Engineer: The binder covers a glutamate-rich helix and a neighbouring strand on a DUF3107 domain-containing protein from Pseudoclavibacter.

The target sequence is: MEVRIGIKHAPRELSFETDLTKDDFERIIEEAVEKDAAIVKLHDSKSRSYLVATASILYVELSGDQARRVGFIA

The starting nanobody, numbered sequentially, is: QVQLVESGGGLVQAGGTLKLSCAASGSIDRIVRMAWYRQAPGKQRELVASILSNGRINYADSVKGRFTISKDNAENTLYLRMNSLKPEDTAVYYCKALIYGRGVYRFYWGQGTQVTVSS

Analyst: Every structure and outcome here is computed, with nothing measured.

Engineer: Consider Arg30→Glu in CDR1, where the arginine forms a salt bridge with target Glu26. Does it raise, lower, or preserve binding?

Analyst: It lowers predicted binding, and no reliable pose emerges. Turning that attraction into repulsion is the likely cause.

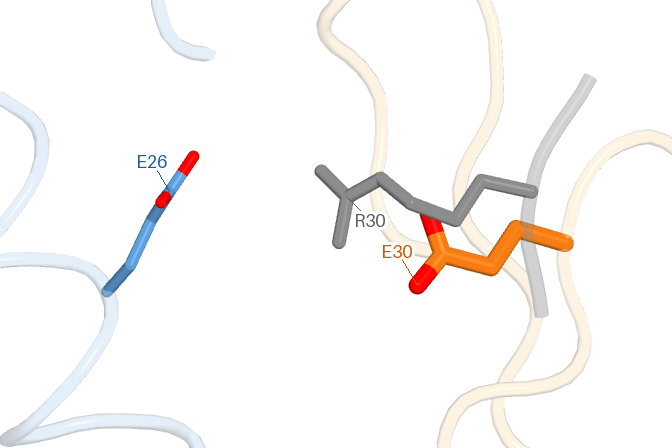
Arg30→Glu beside target Glu26, with the old side chain gray, the new one orange and target residues blue. These views use one predicted model apiece and draw its polar contacts as dashes; the text follows the consensus of the predictions, so the two can differ.

Engineer: Asn58 in CDR2 hydrogen-bonds to target Glu34 and rests against it. Is the Asn58→Val variant a stronger binder?

Analyst: No, it is predicted to bind about as well, so Asn58 stays. Valine makes no lasting contact, suggesting that hydrogen bond contributes little.

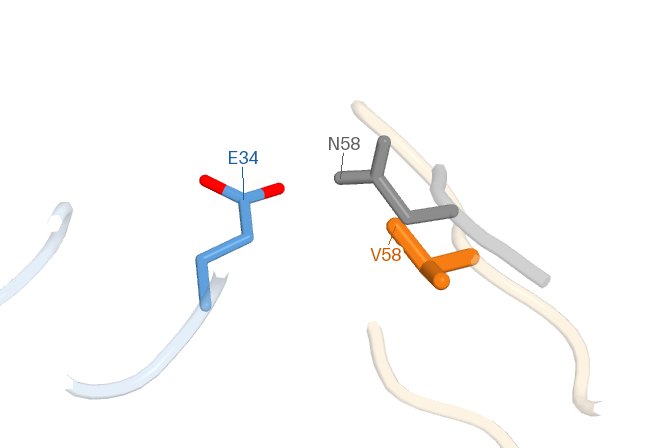
Asn58→Val with target Glu34.

Engineer: Leu98 in CDR3 has no consistent target contact. Is Leu98→Ile better, worse, or the same as the running best?

Analyst: Far better in the prediction, and it becomes the running best. Isoleucine meets target Val33, while binder Tyr100 and Tyr105 gain hydrogen bonds to target Glu26 and Glu30, respectively. The binder's Arg30 bridge to Glu26 and its packing on target Tyr59 disappear. Branching nearer the backbone may reseat the loop against the helix.

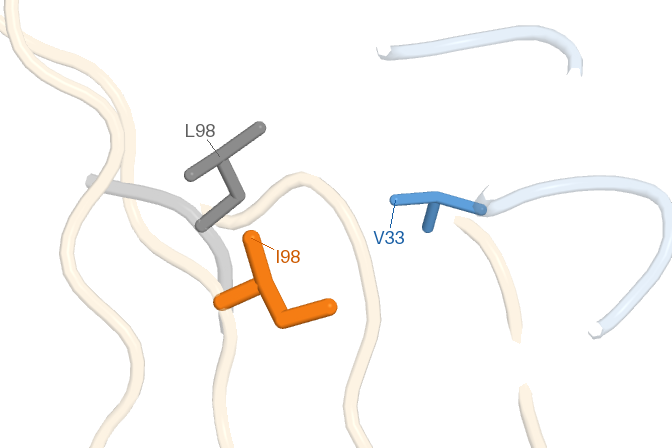
Leu98→Ile with target Val33.

Engineer: Tyr105 in CDR3 lies against target Glu26, Ile29, Glu30 and Val60, hydrogen-bonding to Glu30 and pairing backbones with Val60. Is binding preserved, improved, or reduced following Tyr105→Leu?

Analyst: Sharply reduced in the model, with no dependable pose. Leucine probably cannot fill the space between helix and strand as a ring does.

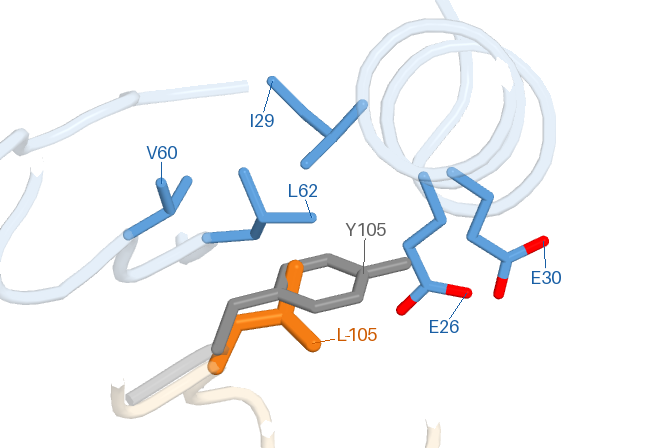
Tyr105→Leu among target Glu26, Ile29, Glu30 and Val60.

Engineer: Take Leu52→Arg in CDR2, where leucine leans on target Glu34. Does it raise, lower, or preserve binding?

Analyst: It lowers predicted binding greatly, leaving the pose uncertain. Despite the nearby acids, this spot seems to suit a compact nonpolar group.

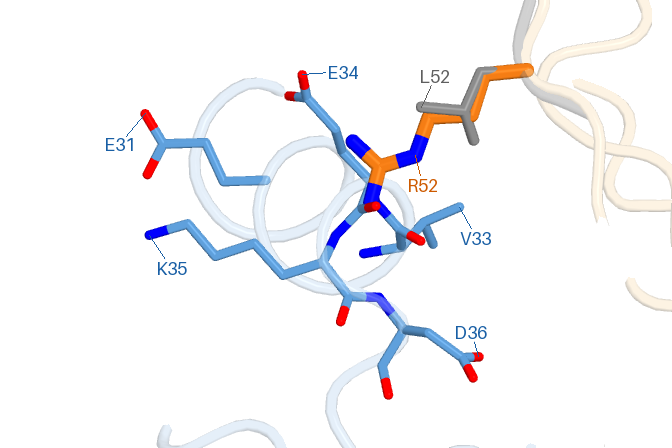
Leu52→Arg laid onto the earlier pose, near target Val33, Glu34 and Asp36.

Engineer: Val32 in CDR1 only grazes target Glu30 and Val33. Does Val32→Tyr make a stronger binder?

Analyst: No, a much weaker one is predicted. Tyrosine presses on target Glu30 and hydrogen-bonds to Glu34, so its contacts don't explain the loss.

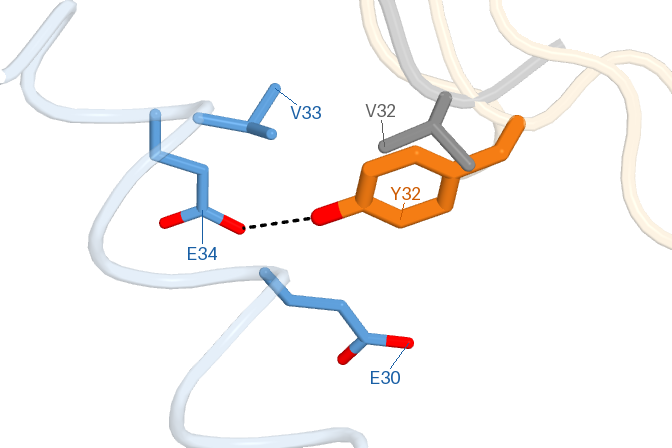
Val32→Tyr with target Glu30, Val33 and Glu34.

Engineer: Binder Leu52 and Tyr105 still make the contacts described earlier. Is Leu52→Ile + Tyr105→Phe better, worse, or the same as the running best?

Analyst: Better, as modelled, and both carry forward. Isoleucine still touches target Glu34. Phenylalanine keeps the packing and backbone pairing but loses the hydrogen bond to target Glu30, and binder Arg56 loses a salt bridge to Glu34. Nonpolar fit may outweigh those bonds, though neither edit can be credited alone.

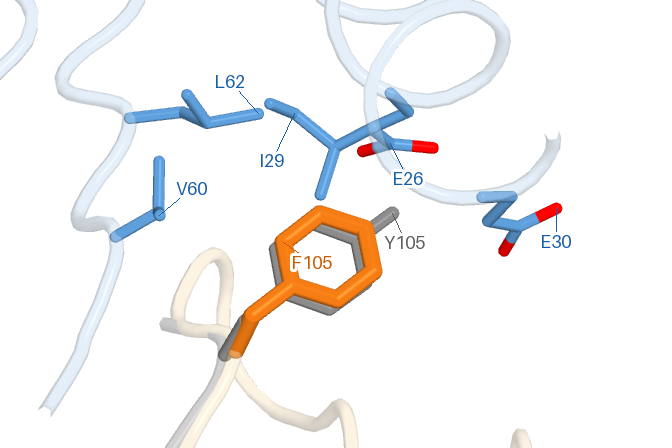
Tyr105→Phe among target Glu26, Ile29, Glu30 and Val60.

Engineer: Arg33 in CDR1 touches target Val33 and Asp36, hydrogen-bonding to the former's backbone and forming a salt bridge with the latter. Is binding preserved, improved, or reduced following Arg33→Trp?

Analyst: Greatly reduced, the prediction says. Only the packing on target Val33 survives, and the rigid double ring may be too bulky.

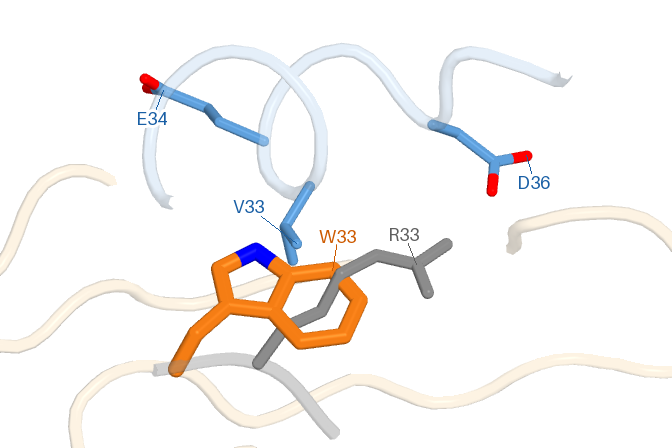
Arg33→Trp with target Val33, Glu34 and Asp36.

Engineer: Consider Arg33→Val, replacing that same arginine. Does it raise, lower, or preserve binding?

Analyst: It raises predicted binding and joins the running best. The pose shifts, with the new valine against target Glu30 and Val33, and binder Val32 against target Glu26 and Glu30. Binder Arg30 loses a bridge to target Glu30 and nears Lys22, while binder Tyr37 and Ile98 let go of target Asp36 and Val33. A small side chain plausibly lets CDR1 settle closer.

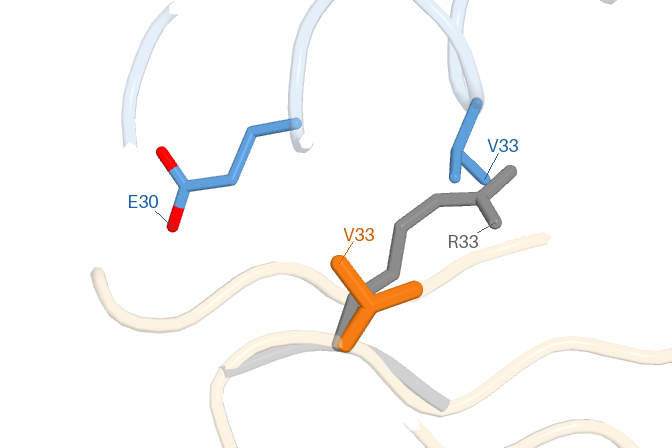
Arg33→Val with target Glu30 and Val33, the old binder laid onto the new pose.

Engineer: In CDR3, Tyr100 rests on target Lys22, and Phe107 contacts target Ile29, Ile57 and Leu58, pairing backbones with Leu58. Is Tyr100→Leu + Phe107→Tyr a stronger binder?

Analyst: No, it is expected to be far weaker. Leucine merely brushes target Glu26, and the new tyrosine keeps the strand contacts but loses Ile29. Either a missing ring or a hydroxyl in nonpolar surroundings could be responsible.

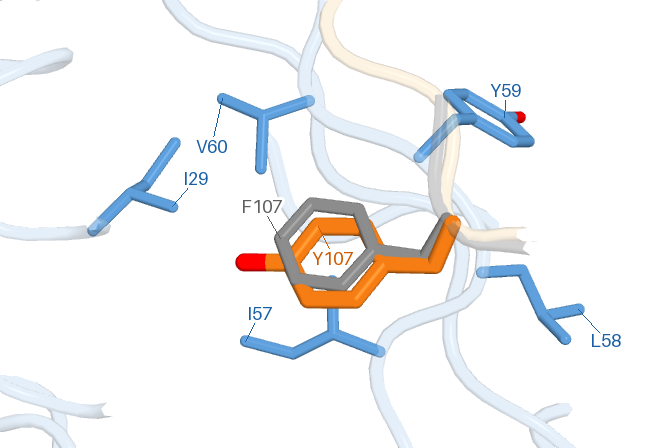
Phe107→Tyr with target Ile29, Ile57 and Leu58.

Engineer: Ser53 in CDR2 hydrogen-bonds to target Glu26 and Glu30. Is Ser53→Arg better, worse, or the same as the running best?

Analyst: About the same in the prediction, so serine stays. A salt bridge to target Glu26 replaces those bonds, apparently an even trade.

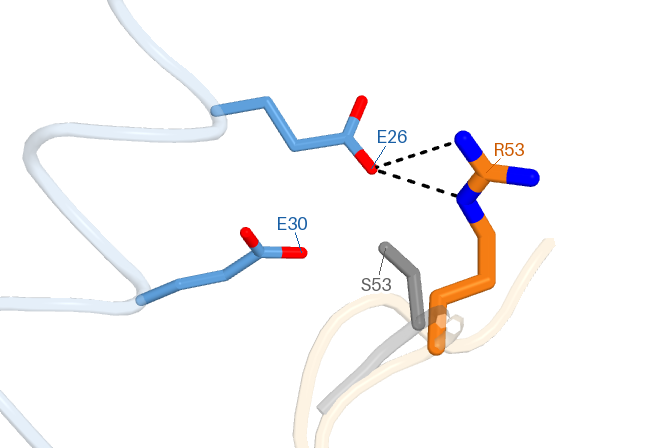
Ser53→Arg with target Glu26 and Glu30.

Engineer: Binder Ile52 sits against target Glu30 and Glu34. Is binding preserved, improved, or reduced following Ile52→His?

Analyst: Predicted binding is much reduced. Histidine scarcely reaches either glutamate, and binder Val32 and Val33 each lose a helix contact, although Ile98 regains one. A polar ring probably fits poorly where the aliphatic chain packs.

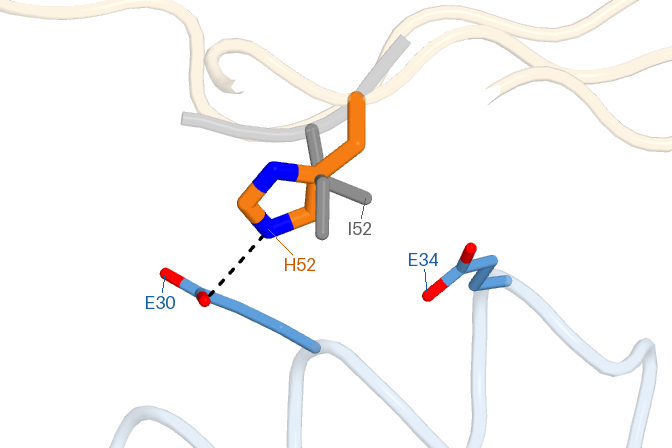
Ile52→His with target Glu30 and Glu34.

Engineer: Binder Phe105 now contacts target Lys22, Phe25, Glu26, Ile29 and Val60. Does Phe105→Asn raise, lower, or preserve binding?

Analyst: It lowers it steeply in the model. Asparagine keeps only the backbone pairing with target Val60, and binder Leu47 in the framework slips off target Val33 and Glu34. Pairing alone seems insufficient without the ring's packing.

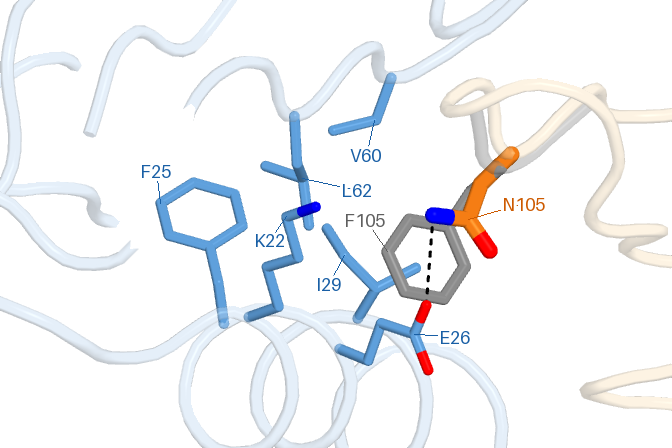
Phe105→Asn among target Lys22, Phe25, Glu26, Ile29 and Val60.

Engineer: Back at binder Ser53, with its bonds to target Glu26 and Glu30, is Ser53→Glu a stronger binder?

Analyst: No, predicted binding is about equal, and serine remains, even though the glutamate sits near the like-charged target Glu26. Since either charge is tolerated, this position may be exposed enough for water to screen it.

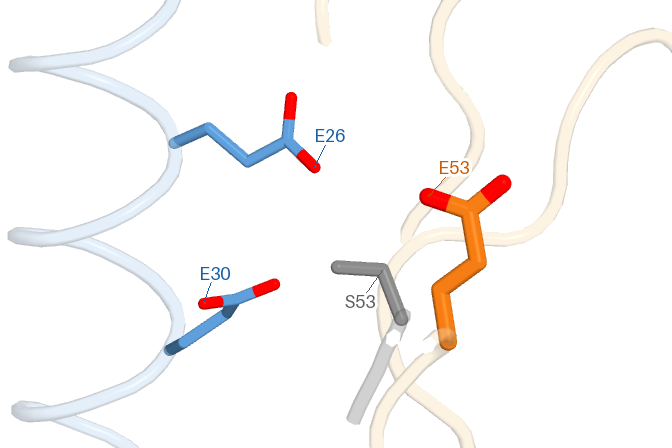
Ser53→Glu with target Glu26 and Glu30.

Engineer: Binder Arg30 currently bridges to target Glu26 while lying near the positive Lys22. Is Arg30→His better, worse, or the same as the running best?

Analyst: Much the same, as computed, so arginine stays. Histidine hydrogen-bonds to target Glu26, perhaps balancing a weaker attraction with less repulsion from Lys22.

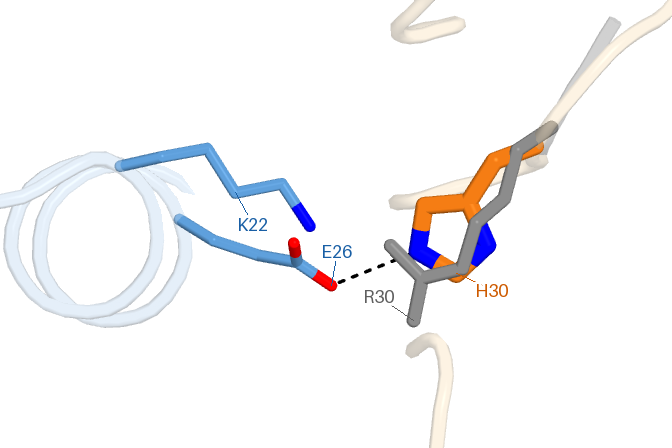
Arg30→His with target Lys22 and Glu26.

Engineer: Binder Phe105 still spans the helix and target Val60. Is binding preserved, improved, or reduced following Phe105→Leu?

Analyst: Reduced, by the prediction. Leucine holds target Glu26, Val60 and the backbone pairing but loses Lys22, Phe25 and Ile29. Nonpolar character apparently cannot replace the ring's reach.

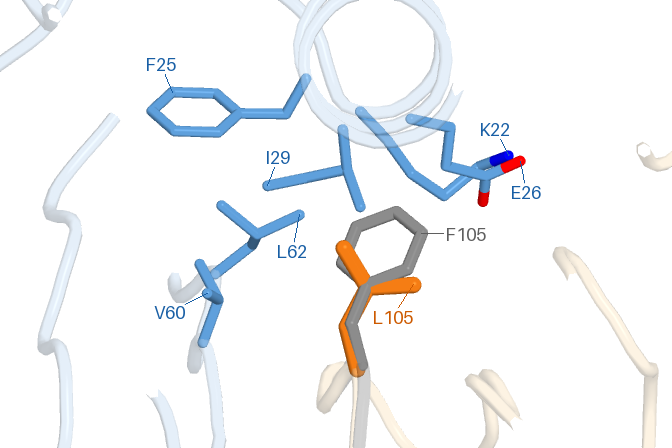
Phe105→Leu among target Lys22, Phe25, Glu26, Ile29 and Val60.

Engineer: Which design comes out best, and what does this target want?

Analyst: The best carries Arg33→Val + Leu52→Ile + Leu98→Ile + Tyr105→Phe. It is predicted to bind far better than the start, with a confidently modelled interface.

Its sequence is: QVQLVESGGGLVQAGGTLKLSCAASGSIDRIVVMAWYRQAPGKQRELVASIISNGRINYADSVKGRFTISKDNAENTLYLRMNSLKPEDTAVYYCKAIIYGRGVFRFYWGQGTQVTVSS

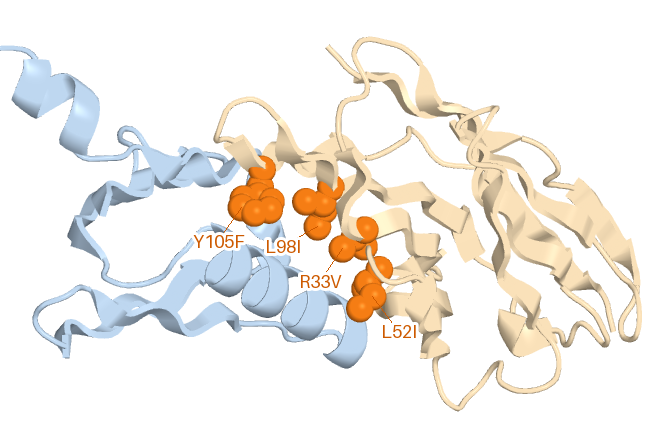
The final complex, with the target pale blue, the binder pale orange and side chains that differ from the start as orange spheres.

Analyst: The predictions favor a CDR3 that pairs backbones with target Leu58, Val60 and Leu62 while laying rings between strand and helix. Binder position 105 needs an aromatic side chain, and Tyr100 and Phe107 are best kept, though they are only changed together. Along the helix, the models prefer compact aliphatic residues: binder Val32, Val33, Ile52 and Ile98.

Although the surface is acidic, adding positive charge brings no predicted gain. Binder position 53 accepts either charge, 58 tolerates valine, and 30 takes arginine or histidine facing target Glu26. On the binder, the predictions argue against glutamate at 30, large rings at 32 or 33, arginine or histidine at 52, and giving up the ring at 105.